Biochemist: How does a nanobody grip a surface where aspartates, which are costly to take out of water, sit among greasy helical side chains? That is the problem at this site on the MIP18 family-like domain-containing protein from Candidatus Woykebacteria.

The target sequence is: MTTAVTDTHVQRAISELQAVITERYPTATFDVTAGEDEPTAIHLRTTVDLDDPDEVLDLVIDRVLAFQVEQGIPVHVIPLRTPKRLAQLLKQTSAQQTPAALIGVDVQ

The starting nanobody is: EVQLVESGGGLVQAGGSLGLSCSASGLTISSYMMGWYRQAPGKQREFVARIRLSGGPRYADTVKGRFTISRDNAKNTVYLQMNSLKPEDTAVYYCSSFSPYTGIYWGQGTLVTVSS

In silico complex, binder last:
């Protein structure tokens, strides 16, 4: 853990965000990391089973920006799809395409 | 390099209207949460309006019904239409952009003065 992650104000902000997200998305999982380019920035990586994980940002953006702008707490929420959801979206996209060879057999 | 450049600020009488613009470069505004904040002398920067990614526009209670945020993706520009202006709306108005990976970017601000 970095020094920023152990800060009491940062820990409280992360706990609040996790609680709000979990209430709406009970299967959400989290990974707290420091930002690669800005080590004082804390990333709450949030994996959700949604087609559009940006719904998580919309849920919490007012709180996130209040933390950043009003309280100076550098917390970011990074929404991610589950590997299972990504795989399902790829299968759904592939199933919508019909191979030309099969269509050619049926075409008049 | 991300740049947000506000324009359209000025002096206006109470009850009047003013339109602000925010031209973006170095980012595509349709991929970001774009918004407006303001800061009056001696006060903290406060939220005014935001276009969310999925949920549409959101406004501070103090401006709801009077201000309208919009965007033109072809011009890569965000707007804030301010109607029925009050002296309490006097502030420097800042355009903002938010990405989950880069955080928030700020413009330099444009001054709006509403005289009584």
């Amino acid at each position: 853990m970095t020094t920023a992650v152990t800060d009491t104000h940062v820990q409280r902000a992360i706990s609040e965000l996790q609680a709000v997200i979990t209430e709406r998305y009970p299967t959400a999982t989290f990974d707290v990391t420091a930002g690669e380019d800005e080590p004082t920035a804390i990333h709450l990586r949030t994996t959700v089973d949604l087609d559009d994980p940006d719904e998580v940002l919309d849920l919490v953006i007012d709180r996130v920006l209040a933390f950043q702008v009003e309280q100076g707490i550098p917390v970011h929420v990074i929404p991610l799809r589950t590997p299972k959801r990504l795989a399902q979206l790829l299968k759904q996209t592939s199933a919508q395409q019909t191979p030309a060879a099969l269509i050619g057999v049926d075409v008049q | 390099e991300v740049q947000l450049v506000e324009s359209g600020g000025g002096l206006v009488q109470a009850g009047g209207s003013l339109g602000l613009s925010c031209s973006a470069s170095g980012l595509t505004i349709s991929s970001y949460m774009m918004g407006w904040y303001r800061q009056a002398p001696g006060k903290q920067r406060e939220f005014v309006a935001r276009i969310r990614l999925s949920g549409g526009p959101r406004y501070a209670d103090t401006v709801k019904g009077r201000f309208t945020i919009s965007r033109d993706n072809a011009k890569n520009t965000v707007y804030l239409q301010m109607n029925s202006l009050k002296p309490e709306d006097t502030a420097v108005y800042y355009c903002s952009s938010f990405s989950p990976y880069t955080g928030i970017y700020w413009g330099q601000g444009t001054l709006v003065t509403v005289s009584s």

Structural biologist: It has to reconcile those two kinds of chemistry. However believable they seem, all the structures and outcomes here are computed, not measured. Numbering runs sequentially along each chain, without an antibody scheme. Replacements are always in the binder, and each variant is built on the running best and compared with it.

Biochemist: What does Leu53Arg + Arg58Lys do in CDR2?

Structural biologist: By the model, binding is about as likely as before. Arg53 trades leucine's contacts with target Asp58 for a salt bridge to target Asp54, while Lys58 loses arginine's bridge to target Asp62. The binder shifts, and its gains and losses may cancel.

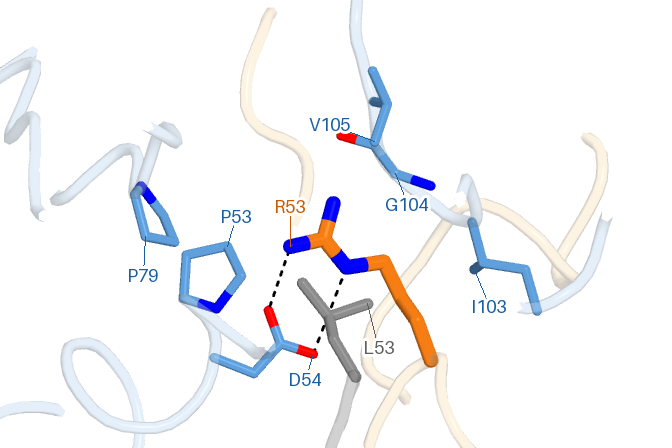
Leu53Arg near target Asp54, Ile103 and Gly104, with the old binder overlaid on the new pose, the old side chain gray, the new orange and target residues blue. Each close-up shows one of several predicted models, with close polar atoms joined by dashes; the description keeps to bonds found in a majority of the models.

Biochemist: And Pro100Arg, in CDR3?

Structural biologist: The modelled chance of binding hardly moves. Proline rests against target Leu57 and Pro79, but the arginine cannot be placed reliably, so contacts offer no explanation.

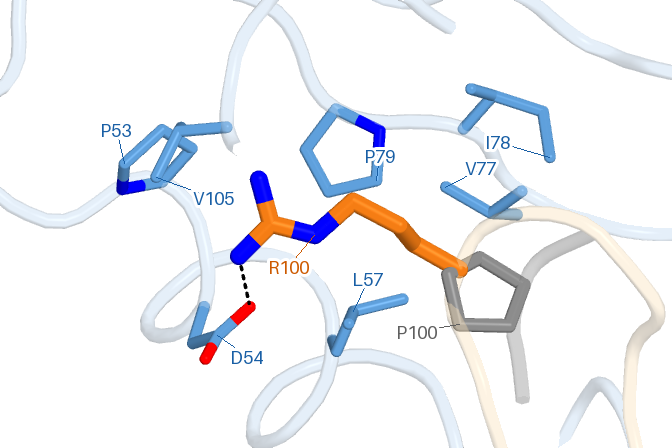
Pro100Arg near target Asp54, Leu57 and Pro79.

Biochemist: What about Arg50Lys + Arg58Ile in CDR2?

Structural biologist: That variant is less likely to bind, by the model. Both arginines form salt bridges with target Asp62. The new pose is uncertain, but isoleucine cannot pair with an acid, and lysine may substitute poorly for arginine's broad charged group.

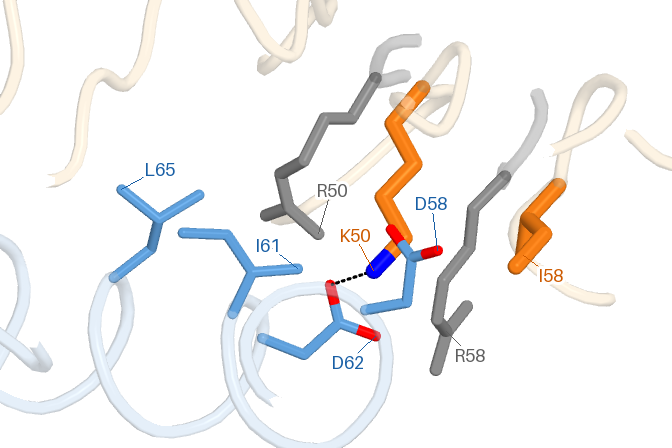
Arg50Lys + Arg58Ile near target Ile61, Asp62 and Leu65.

Biochemist: How does Arg50Phe + Tyr101Met fare?

Structural biologist: The model finds it less likely to bind. Phenylalanine cannot keep the salt bridge to target Asp62, whereas Tyr101 in CDR3 has no steady contact to lose. That suggests position 50, though there is no dependable structure to check.

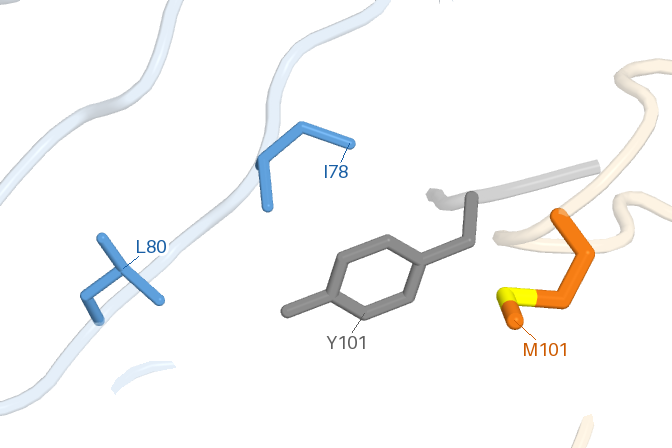
Tyr101Met near target Ile78 and Leu80, overlaid on the earlier pose.

Biochemist: Suppose CDR2 takes two tyrosines, Arg52Tyr + Arg58Tyr?

Structural biologist: Binding becomes less likely in the prediction. Binder Arg52 only grazes target Asp58 and Ile61, but Arg58 pairs with target Asp62. Removing positive charge beside these acids may be the cost, although the tyrosines' placement is unresolved.

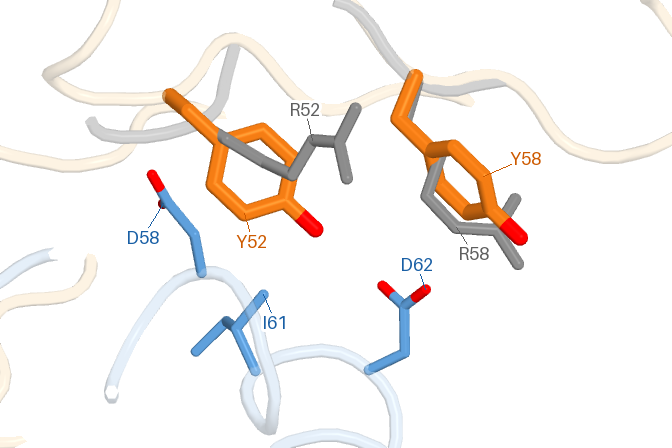
Arg52Tyr + Arg58Tyr near target Asp58, Ile61 and Asp62, overlaid on the earlier pose.

Biochemist: And Arg52Tyr + Leu53Pro?

Structural biologist: Also less likely to bind, by the model, with no trustworthy pose. Binder Leu53 makes a backbone hydrogen bond to target Asp58. Proline lacks an amide hydrogen and could disrupt it, but neither replacement is isolated.

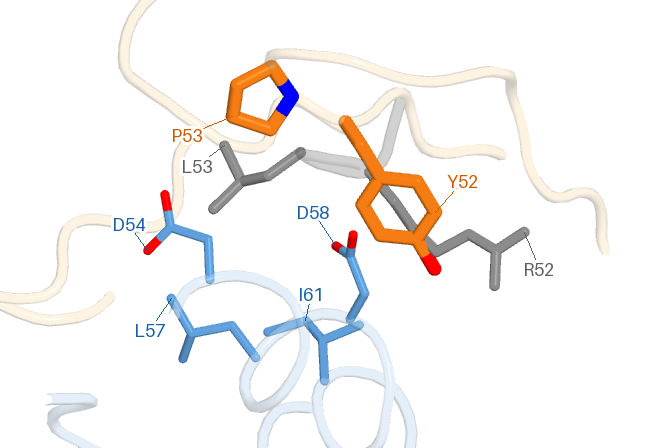
Arg52Tyr + Leu53Pro near target Asp54 and Asp58, overlaid on the earlier pose.

Biochemist: What comes of Arg50Asn + Tyr101Leu?

Structural biologist: Its predicted likelihood of binding falls. The geometry is unclear, but short, neutral asparagine probably replaces neither arginine's bridge to target Asp62 nor its packing against target Ile61 and Leu65.

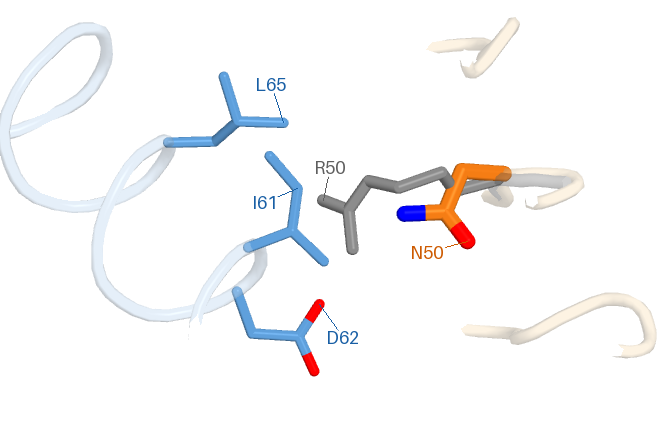
Arg50Asn near target Ile61, Asp62 and Leu65, overlaid on the earlier pose.

Biochemist: What does Tyr101Met do alone?

Structural biologist: It leaves binding about equally likely in the model. Methionine's position is uncertain, but tyrosine has no lasting contact to give up. This points to Arg50Phe as the trouble in that earlier pair.

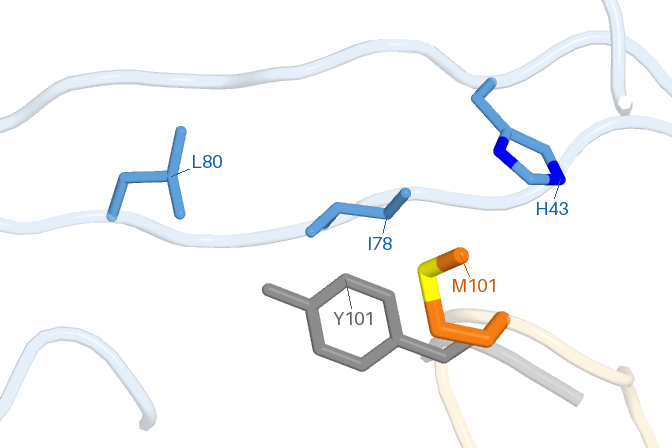
Tyr101Met near target His43, Ile78 and Leu80.

Biochemist: And a larger ring, Tyr101Trp?

Structural biologist: Again the model sees no real difference. Tryptophan gains a contact with target Ile78, evidently without benefit. The starting design is still the running best.

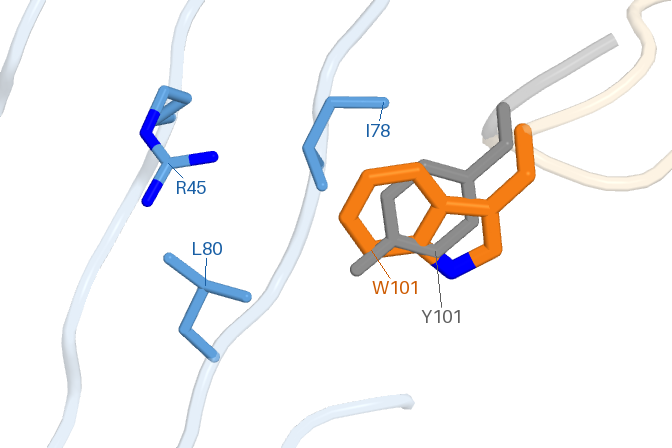
Tyr101Trp near target Arg45, Ile78 and Leu80.

Biochemist: What happens in CDR1 with Met33Tyr?

Structural biologist: This variant is far more likely to bind, by the model, and becomes the running best. Tyrosine keeps methionine's packing against target Leu57, Asp58 and Ile61, and adds hydrogen bonds to that aspartate's side chain and backbone. A ring tipped with a hydroxyl seems to suit this mixed patch, even though binder Arg45 and Pro100 lose touch with target Val69 and Pro79, respectively.

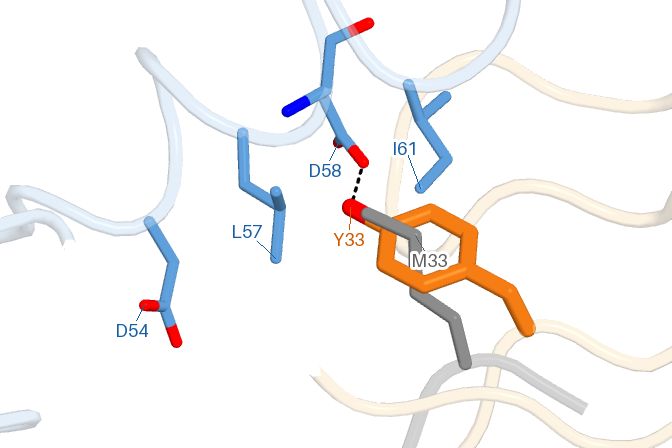
Met33Tyr near target Leu57, Asp58 and Ile61.

Biochemist: With Tyr33 carried forward, what of Arg50Lys + Leu53Val?

Structural biologist: The model makes binding far less likely. In the running best, Arg50 meets target Asp62 and Leu65, while Leu53 only brushes target Asp58. Losing arginine may matter more, but the replacements come together and yield no reliable pose.

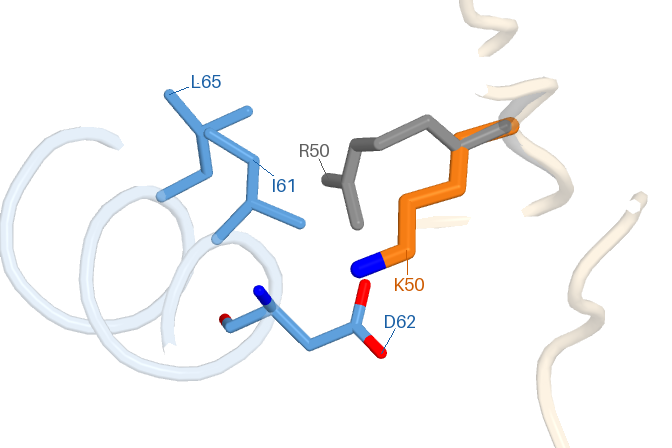
Arg50Lys near target Ile61, Asp62 and Leu65, overlaid on the earlier pose.

Biochemist: And Arg50Val by itself?

Structural biologist: Far less likely to bind, by the model, and here position 50 alone is responsible. The structure is uncertain, but valine has no charge for target Asp62 and probably too little reach for target Leu65.

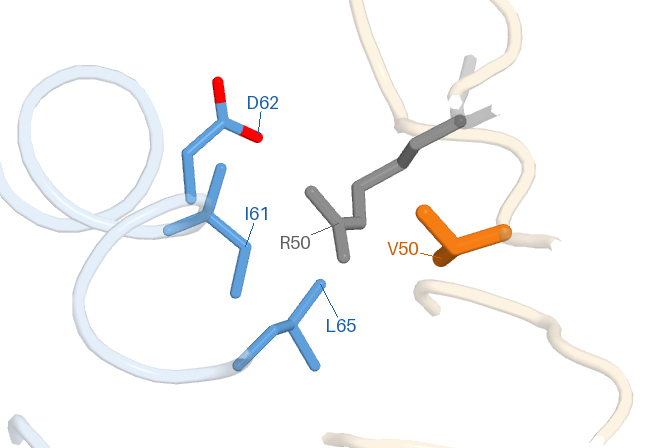
Arg50Val near target Ile61, Asp62 and Leu65.

Biochemist: Back in CDR3, how about Tyr101Gly + Gly103Asn?

Structural biologist: The pair is predicted to make binding more likely, and both join the running best. Neither old residue holds a steady contact. Now the Gly101 backbone hydrogen-bonds to target His76, Asn103 bonds to target Glu38, and binder Phe98 also reaches that histidine. Glycine may let the loop settle against the target's strand, though the credit cannot be divided.

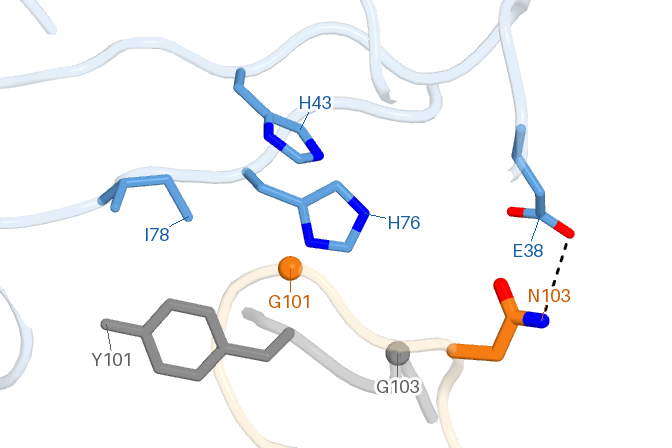
Tyr101Gly + Gly103Asn near target Glu38 and His76, with the old binder overlaid on the new pose.

Biochemist: What about the residue between them, with Thr102Glu?

Structural biologist: Binding is neither more nor less likely, by the model, so threonine stays. Either residue only skims target His76. Binder Asn103 loses its bond to target Glu38, which suggests that bond is dispensable.

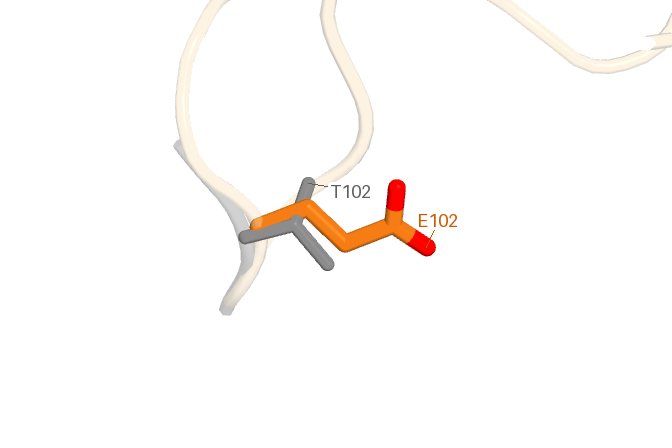
Thr102Glu, with no target residue close enough to draw.

Biochemist: And Phe98Asn, in the same loop?

Structural biologist: That lowers the computed likelihood of binding. Phenylalanine spans target Ile61, Leu65, Gln68 and His76, whereas asparagine reaches only Leu65. Binder Gly101 also loses its hydrogen bond, so the ring may both cover the helix and brace CDR3.

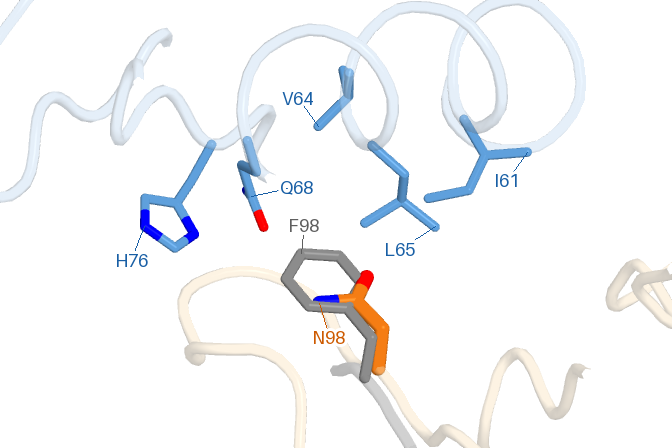
Phe98Asn near target Ile61, Leu65, Gln68 and His76.

Biochemist: How does Ser54Asp + Gly101Arg turn out?

Structural biologist: The model rates it far less likely to bind. In CDR2, Ser54 hydrogen-bonds to target Asp58 through both backbone and side chain, and the replacement leaves two negative charges close together instead. Binder Gly55 loses its bond to that acid too. Arg101 gains a salt bridge to target Asp106 but gives up the bond to target His76. Repulsion is a plausible cause, though both replacements may contribute.

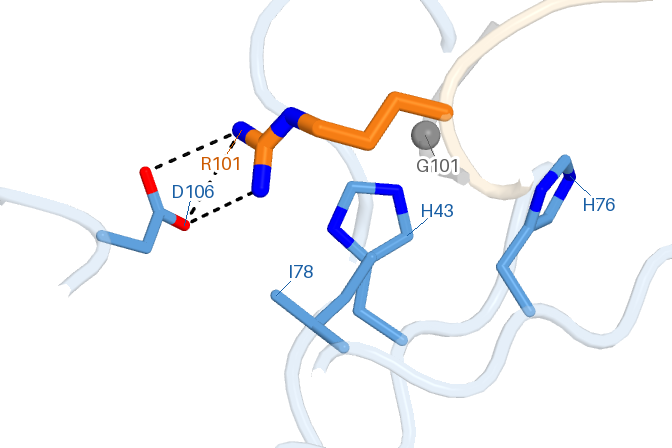
Gly101Arg near target His76 and Asp106.

Biochemist: What does Tyr33Trp do in CDR1?

Structural biologist: Binding is far less likely, according to the model. Tryptophan still lies against target Leu57 and Asp58, but both hydrogen bonds and the contact with target Ile61 disappear. The binder shifts, and its framework Tyr37 leaves target Val69. Aromatic bulk apparently cannot replace tyrosine's fit and hydroxyl.

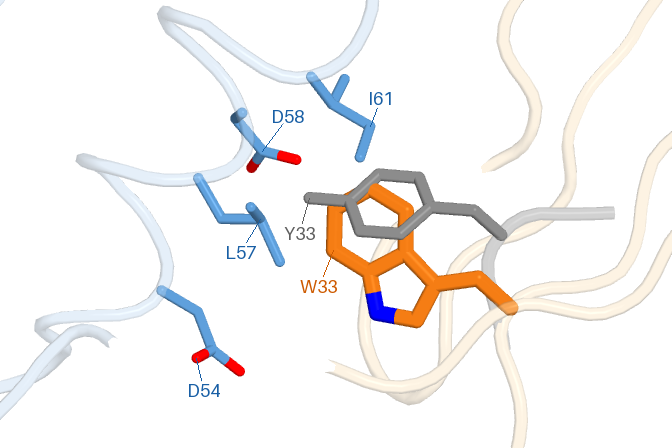
Tyr33Trp near target Leu57, Asp58 and Ile61.

Biochemist: And Phe98Tyr + Pro100Lys in CDR3?

Structural biologist: This one is more likely to bind, by the model, and becomes the running best. Tyr98 keeps the ring against target Ile61, Leu65 and His76 while hydrogen-bonding to target Gln68 and His76. Lys100 exchanges proline's contact with target Leu57 for a salt bridge to target Asp54, which binder Leu53 no longer rests on. Either replacement, or both, could supply the gain.

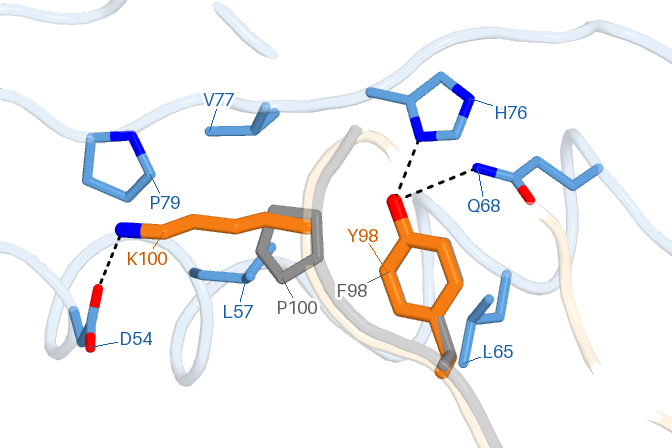
Phe98Tyr + Pro100Lys near target Asp54, Leu65, Gln68 and His76.

Biochemist: What about Arg50Lys + Arg58His on that background?

Structural biologist: The prediction is that binding becomes less likely, so both arginines stay. Lys50 keeps the bridge to target Asp62 but loses target Ile61, and His58 offers that acid a hydrogen bond in place of a salt bridge. Binder Arg52 picks up a bridge to it, while Gly101 loses its bond to target His76. Nearby positive charge alone seems insufficient, so arginine's shape may matter too.

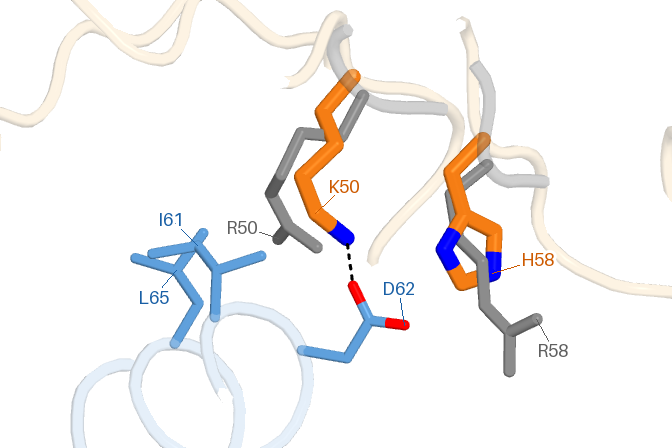
Arg50Lys + Arg58His near target Ile61, Asp62 and Leu65.

Biochemist: Which design comes out best overall?

Structural biologist: The one carrying Met33Tyr + Phe98Tyr + Pro100Lys + Tyr101Gly + Gly103Asn. By the model, it is far more likely to bind than the start, and its interface is predicted with confidence.

Its sequence is: EVQLVESGGGLVQAGGSLGLSCSASGLTISSYYMGWYRQAPGKQREFVARIRLSGGPRYADTVKGRFTISRDNAKNTVYLQMNSLKPEDTAVYYCSSYSKGTNIYWGQGTLVTVSS

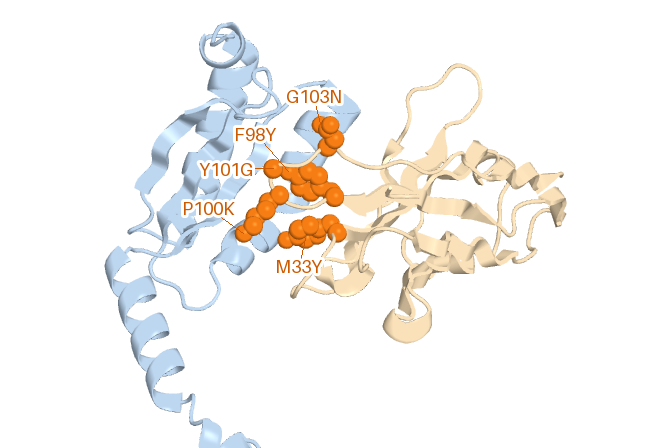
The final complex, with the target pale blue, the binder pale orange and side chains that differ from the start as orange spheres.

Biochemist: So what does this target want from a binder?

Structural biologist: The predictions favor covering the helix's hydrophobic side chains while giving its acids partners. Target Asp58 takes hydrogen bonds from binder Tyr33, the Ser54 hydroxyl and the backbone of positions 53 to 55. Target Asp62 pairs with binder Arg50 and Arg58, and target Asp54 with binder Lys100. Single replacements make the strongest case for tyrosine at 33 and arginine at 50.

In CDR3, they favor an aromatic ring at 98 over target Ile61 and Leu65, and glycine at 101 beside target His76, although Tyr98, Lys100 and Gly101 are each supported only as part of a pair. Binder Ile104 adds cover for target Leu65, and framework Tyr37 and Trp106 cover target Val69.

They argue against giving up Arg50, putting tryptophan at 33 or shrinking 98 to asparagine, and more tentatively against an acid at binder position 54. An extra contact at the edge, such as tryptophan makes at 101, is not by itself expected to make binding more likely.